Researcher: The target is phage N-6-adenine-methyltransferase from Enterobacterales: MKLQYLSIGKERGGNDNWQSPWSLFRGLNIEFSFTLDAAASADNALCPRFWTEEDDALKQDWCAESSIWCNPPYSQIPSFIEHAHKAVVTCFLIPVRTQAKWWLRLILMNPNAHEIRFLSRNVRFKAAPGTKQKRLNNRAPMACCVVIFRNVPRKGEIRQTVHCADTGLLLHVINRGSVSGRPTIYDAEVLDQVIDLYERKRATPKEIAERLKVPLRTVQRIAQRLA

The starting nanobody, numbered sequentially along its chain, is: QVQLVESGGGVVQPGRSLRLSCAASGFTFAKYIMGWYRQAPGKQRELVASIVANGFFTYYADSVKGRFTISRDNSKNTMYLQMNSLKPEDTAVYYCAKQSGGLTNISKNVWGQGTQVTVSS

Computed backbone of the complex, before any changes:
Amino acid sequence: MKLQYLSIGKERGGNDNWQSPWSLFRGLNIEFSFTLDAAASADNALCPRFWTEEDDALKQDWCAESSIWCNPPYSQIPSFIEHAHKAVVTCFLIPVRTQAKWWLRLILMNPNAHEIRFLSRNVRFKAAPGTKQKRLNNRAPMACCVVIFRNVPRKGEIRQTVHCADTGLLLHVINRGSVSGRPTIYDAEVLDQVIDLYERKRATPKEIAERLKVPLRTVQRIAQRLA
Amino acid sequence: QVQLVESGGGVVQPGRSLRLSCAASGFTFAKYIMGWYRQAPGKQRELVASIVANGFFTYYADSVKGRFTISRDNSKNTMYLQMNSLKPEDTAVYYCAKQSGGLTNISKNVWGQGTQVTVSS
Repeated sequence: MKLQYLSIGKERGGNDNWQSPWSLFRGLNIEFSFTLDAAASADNALCPRFWTEEDDALKQDWCAESSIWCNPPYSQIPSFIEHAHKAVVTCFLIPVRTQAKWWLRLILMNPNAHEIRFLSRNVRFKAAPGTKQKRLNNRAPMACCVVIFRNVPRKGEIRQTVHCADTGLLLHVINRGSVSGRPTIYDAEVLDQVIDLYERKRATPKEIAERLKVPLRTVQRIAQRLA
Repeated sequence: QVQLVESGGGVVQPGRSLRLSCAASGFTFAKYIMGWYRQAPGKQRELVASIVANGFFTYYADSVKGRFTISRDNSKNTMYLQMNSLKPEDTAVYYCAKQSGGLTNISKNVWGQGTQVTVSS
């Protein structure tokens, strides 16, 4: 089972199984411009180019892609990660499993793993458009991270950060790794307030900026990931 | 029964525009990735553009990038292809597709009947 929201019990049926972390993906896609979804089905793929179980990602040419998104089946995480060094960049959405042997061997000790982005809360899922949309803002039952792999070895320690699970925006740097410069860091409480006002209260970016005393451009960047 | 009906094809001069439509019925349109393919005489059918179920993400073949725009209206069960700056090499039968398989398994797609686009001076 790959990471996604699943209906539990008798409340849902039909298309609510198509739920995906659209806002997290949208935020990351602004950064990475993904060309392929490596582990999908026709009804839950986040990229219009994707591999299904029948395609079998483990037999495919990952080197042909520049930027891959991968939310792999949990039972196959190690097998999928063995391919992570092939594309220019590959982003894995996976559970945090620090006690698993593959966590140490395939991520921490893997020179092609450049960054671990811990997510600030459990991943939020939304239904595809045209489904029963109003009951679908639920969260995965486990903590997750996004691991960034590249086709070249890192030059220093693996970078470790905390990102907003709903927008992909940077909240905190734990270990800079070899990255220089001064990244934009968002305040988690302000970001949560912006998300709440934008999504639940339907406030405009201008109204949010005035109410929270936050620059309009900052609110617009957050809202871009939520649309 | 799944049906895809293309419209909007025709004969136009180079540099002009056309807008293709694909009306879908017989399935939950909003659930599926949709695509436009084209086939010139004697050539293999090729992907031109595709769009994910919620419309937020698209793909374009390099030959049409910047000139063509795919879109969908899930409330009307309709997909569109806006074709600007048309060139003679865009001449083909254009097919709407309900994408059922992954990247290597397009034989599982459901296809429309096609609409002819001819770009000639």

Modeller: Every structure and effect on binding here is a computational prediction, not a measurement.

Researcher: Does I33->W, in the binder's CDR1, reduce its hold on the target?

Modeller: Yes, the predicted hold is reduced. Neither version has a reliable pose, so contacts cannot explain why.

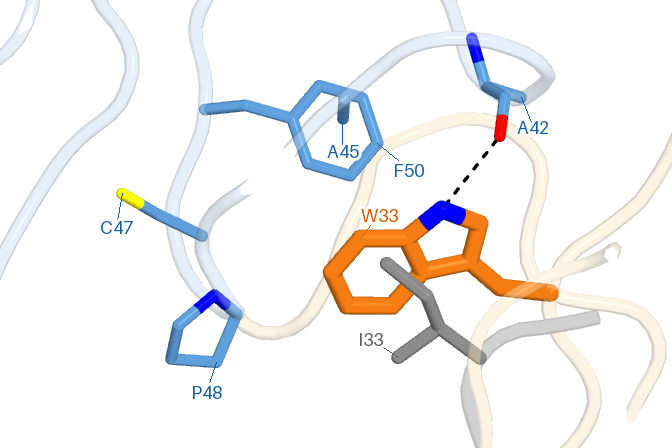
I33->W, with the old side chain gray, the new one orange, and target A42, A45, C47, P48 and F50 blue. Each close-up shows one of several predicted models, with close polar atoms joined by dashes; the text counts only contacts that most of the models share.

Researcher: If CDR3 carried G101->N, would binding get stronger?

Modeller: No, it is predicted to weaken, again with no dependable pose to interpret. The starting design remains the parent sequence.

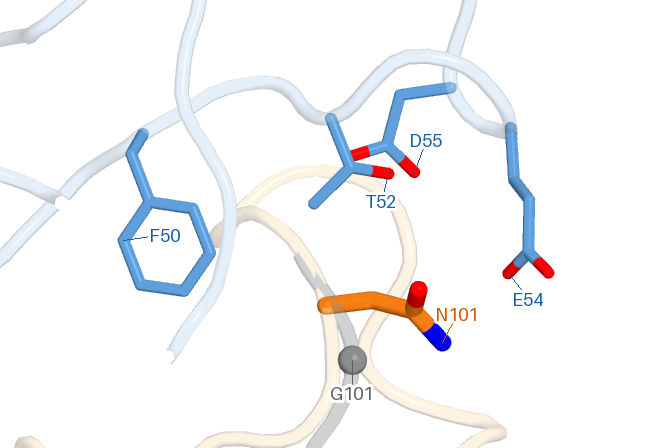
G101->N with target F50, T52, E54 and D55.

Researcher: Does a candidate combining I33->V with V52->T, in CDR2, gain or lose affinity?

Modeller: It gains predicted affinity and becomes the parent sequence. A credible pose appears: binder V33 makes a backbone-to-backbone hydrogen bond with target A42 and rests against F50, while binder T52 meets target C47 and P48. This candidate alone cannot separate the two changes.

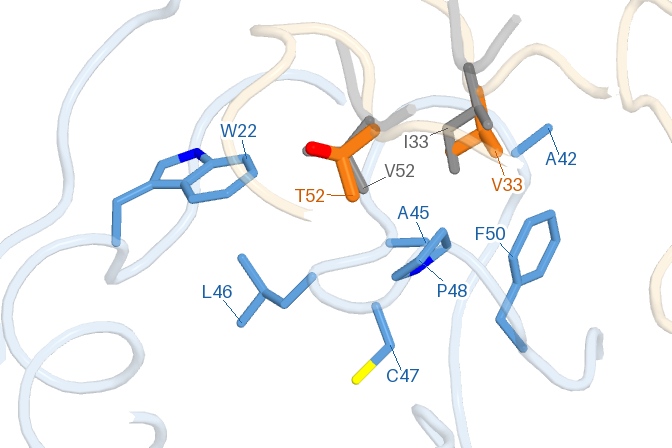
I33->V and V52->T with target A42, C47, P48 and F50.

Researcher: Give a verdict on F56->W in CDR2: tighter, looser or the same?

Modeller: Much tighter, as modelled, and it carries forward. Phenylalanine only grazes target R26 and A227, whereas tryptophan lies against both and reaches target W22. Binder T52 also gains contact with W22, and binder N54 with target P129. The larger ring probably covers the helix bearing W22 and R26 better, settling the surrounding loop.

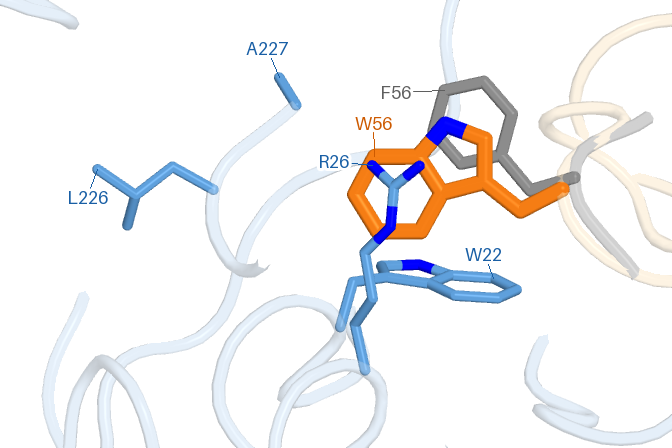
F56->W with target W22, R26, L226 and A227.

Researcher: Do Y59->N in CDR2 and N105->Y in CDR3 together reduce the hold?

Modeller: Yes, the predicted hold falls sharply, and no reliable pose remains. In the parent sequence, Y59 lies against target P48 and R49, while N105 brushes target E54 and D55. Losing the ring at 59 may be costly, but this pair does not isolate it.

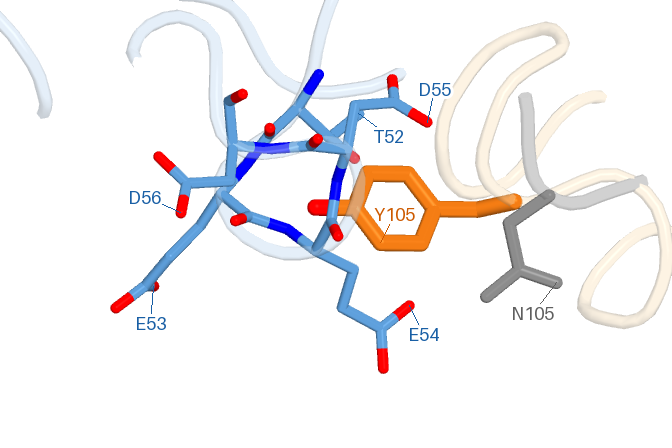
N105->Y, overlaid on the parent sequence's pose, with target E54 and D55.

Researcher: Would N105->Y alone strengthen binding?

Modeller: No, it is expected to weaken. Tyrosine makes fuller contact with target E54 and D55, but binder L103 loses its backbone hydrogen bond to D55, apparently a poor trade. The drop is smaller than the pair's, suggesting that Y59->N adds harm of its own.

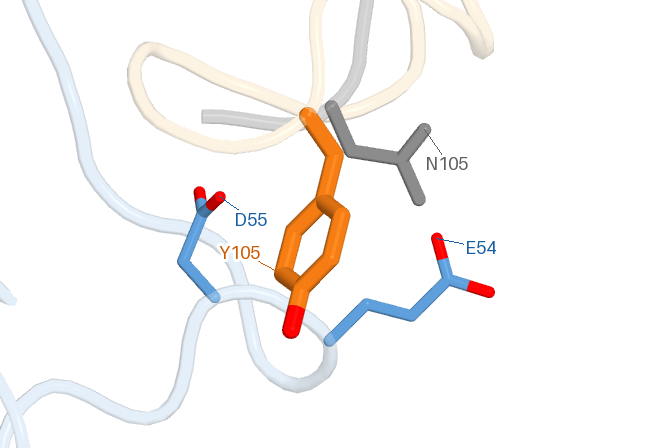
N105->Y with target E54 and D55.

Researcher: Does V33->Y with F57->L, in CDR2, gain or lose affinity?

Modeller: It loses a great deal of predicted affinity, and its placement becomes uncertain. In the parent sequence, V33 sits against target A42 and F50, and F57 covers target W22, F25, R26 and N29. Tyrosine may crowd the first site, or leucine may cover the helix poorly.

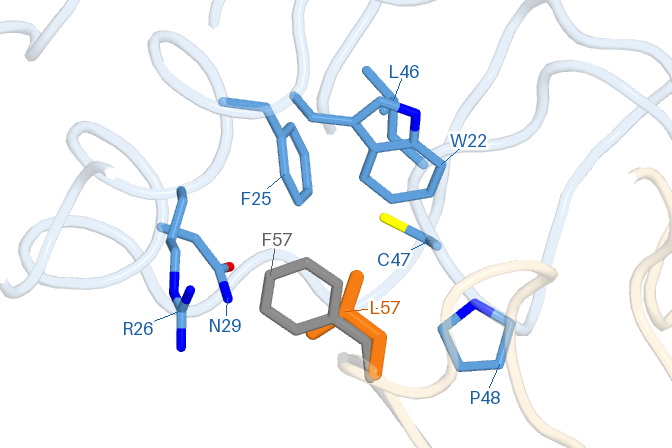
F57->L, overlaid on the parent sequence's pose, with target W22, F25, R26 and N29.

Researcher: What is the verdict on binder T52->F?

Modeller: Far looser in the prediction, with no trustworthy pose. Threonine fits against target W22, C47 and P48, where an aromatic ring probably lacks room.

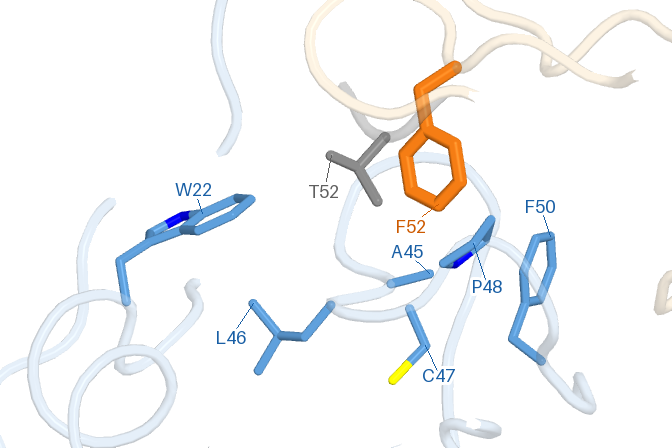
Binder T52->F with target W22, C47 and P48.

Researcher: Does binder T52->V reduce the hold?

Modeller: No, the modelled hold becomes firmer, so the starting valine returns to the parent sequence. It touches the same target W22, C47 and P48. Replacing a hydroxyl with a methyl preserves the size and likely suits this nonpolar patch. That also suggests I33->V drove the earlier paired gain.

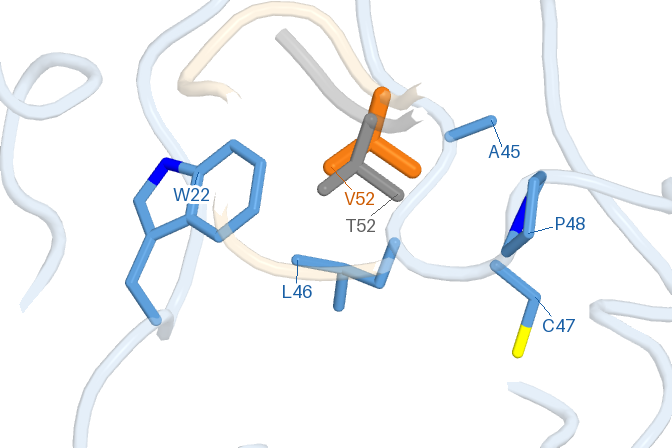
Binder T52->V with target W22, C47 and P48.

Researcher: With Y32->F in CDR1 and G101->P in CDR3, would binding get stronger?

Modeller: No, predicted binding weakens greatly, leaving no dependable pose. Beforehand, binder Y32 rests on target A42 and D43, and G101 skims target F50 and T52. Either the missing hydroxyl or proline's constrained backbone could be responsible.

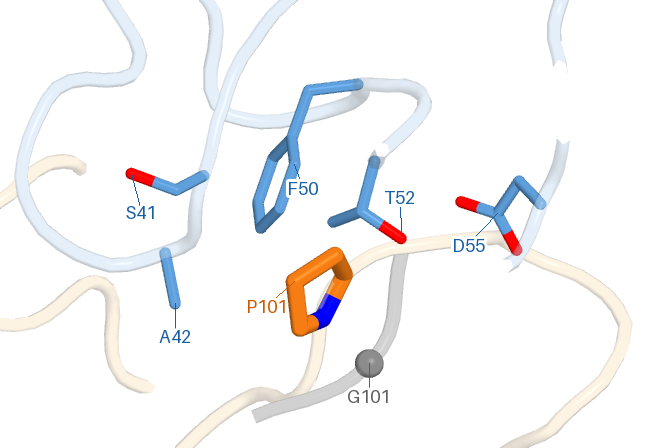
G101->P, overlaid on the parent sequence's pose, with target A42, F50 and T52.

Researcher: Does the G102->R candidate, also in CDR3, gain or lose affinity?

Modeller: Its computed affinity drops steeply, and it cannot be placed reliably. Glycine lightly touches target F50, T52 and D55. Although arginine could in principle pair with D55, the loop may need glycine's small size or flexibility.

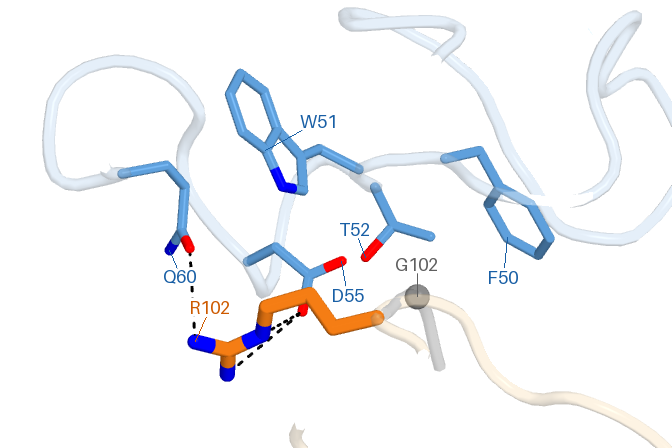
G102->R with target F50, W51, T52, D55 and Q60.

Researcher: Is binder Y59->R tighter, looser or the same?

Modeller: Much looser by prediction, with an uncertain pose. Tyrosine's ring offers a flat surface to target P48 and R49. Arginine removes that ring and may also be repelled by R49.

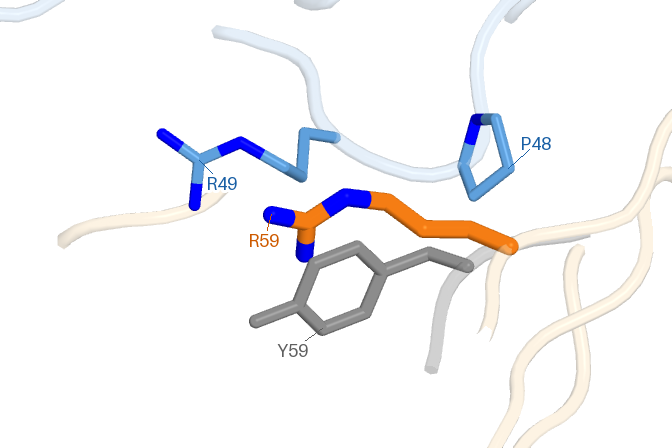
Y59->R with target P48 and R49.

Researcher: Do A30->S in CDR1 and W56->F together reduce the hold?

Modeller: Yes, the predicted hold is greatly reduced. Binder A30 has no consistent contact, and serine merely grazes target P129. Phenylalanine at 56 keeps target A227 but loses W22 and R26. Given the earlier result for F56->W alone, the smaller ring is the likelier cause.

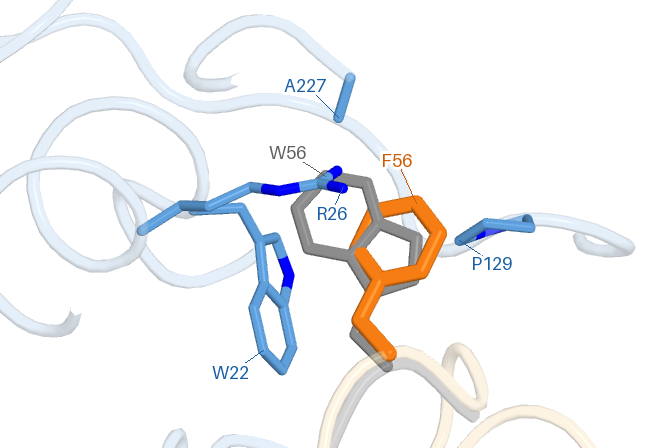
W56->F with target W22, R26, P129 and A227.

Researcher: If CDR3 carried T104->P, would binding strengthen?

Modeller: No, it is predicted to weaken severely. Threonine hydrogen-bonds to target D55 through both backbone and side chain. Proline has neither an amide hydrogen nor a hydroxyl, and makes no lasting contact. The pose shifts: binder F57 gains target L46, but binder Y32 leaves target A42 and D43, and V33 loses its bond to A42. The D55 bonds thus seem to help position the whole binder.

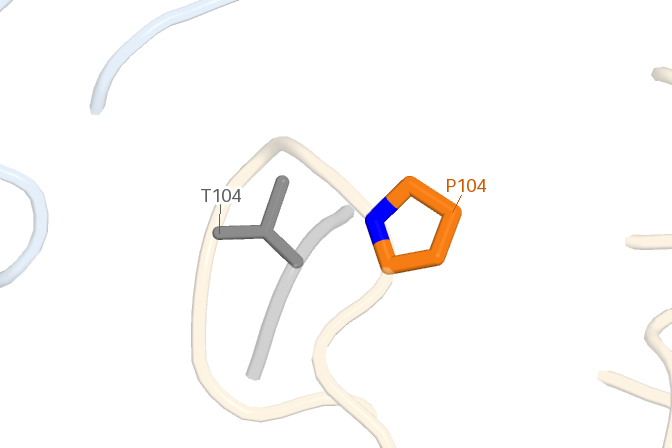
T104->P, with the parent sequence's structure overlaid on the candidate's pose and no target residue near enough to draw.

Researcher: Does binder V52->G gain or lose affinity?

Modeller: It loses heavily in predicted affinity. Glycine gives up target W22 and C47 and hardly reaches P48. Binder V33 and F57 now touch P48, but lose the hydrogen bond to target A42 and the contact with target R26, respectively. They may be shifting toward the gap valine leaves.

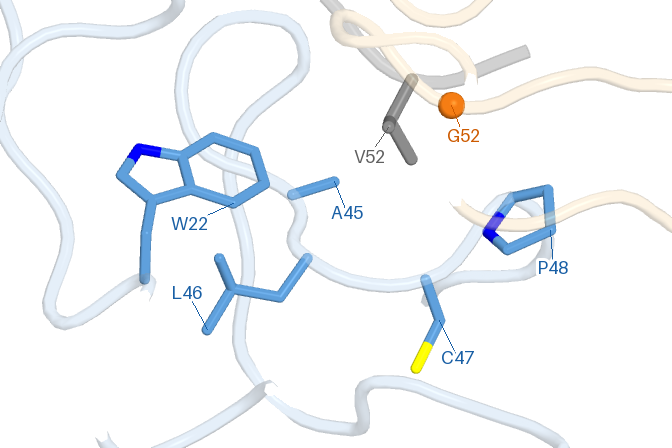
V52->G with target W22, C47 and P48.

Researcher: And the verdict on binder Y59->W?

Modeller: About the same predicted binding, so the parent sequence keeps tyrosine. Tryptophan also lies against target P48 and R49, suggesting either ring serves. Added contacts from binder S50 to target P48 and binder Q99 to target F50 bring no clear benefit.

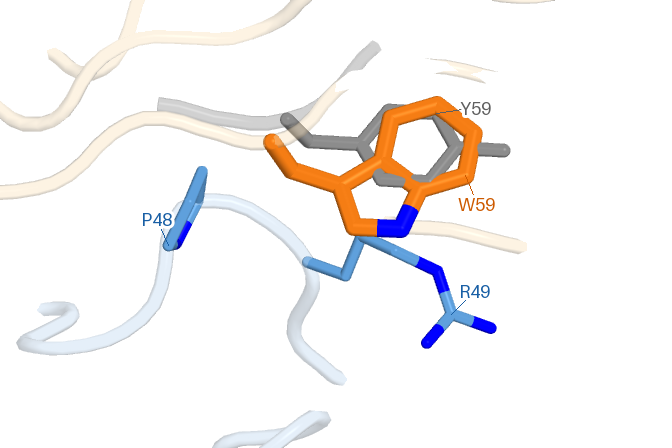
Y59->W with target P48 and R49.

Researcher: Which candidate ranks best overall?

Modeller: The one differing from the start by I33->V and F56->W. It is predicted to bind far better, with moderate confidence in its interface: QVQLVESGGGVVQPGRSLRLSCAASGFTFAKYVMGWYRQAPGKQRELVASIVANGWFTYYADSVKGRFTISRDNSKNTMYLQMNSLKPEDTAVYYCAKQSGGLTNISKNVWGQGTQVTVSS

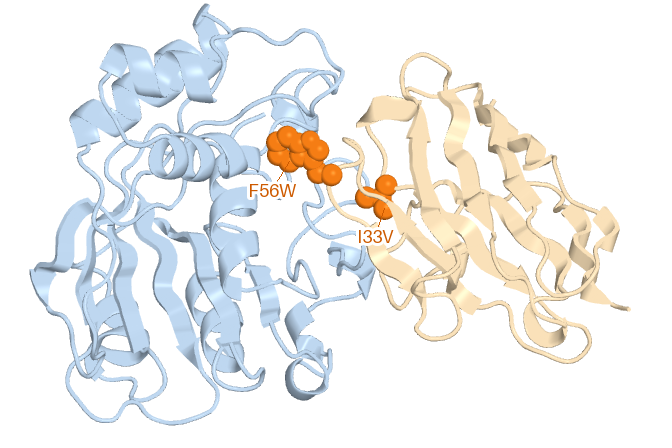
The whole final complex, with the target pale blue, the binder pale orange, and binder V33 and W56 as orange spheres.

Researcher: What does this target want from a binder?

Modeller: In CDR2, the predictions favor a large ring at 56, beside F57, against the target helix bearing W22 and R26. They favor compact, nonpolar valine at 52 against target W22, C47 and P48, and tyrosine or tryptophan at 59 over target P48 and R49.

In CDR1, they favor a small valine at 33, touching target F50 with its backbone bonded to A42. In CDR3, the preferred design keeps glycines at 101 and 102 and a polar network: binder L103, T104 and N105 hydrogen-bond to target D55, while binder K108 forms a salt bridge with target E54.

The predictions disfavor bulky rings at binder positions 33 and 52, no side chain at 52, arginine at 59 or 102, and proline at 104. They also disfavor added contact that costs a backbone hydrogen bond, as with tyrosine at 105.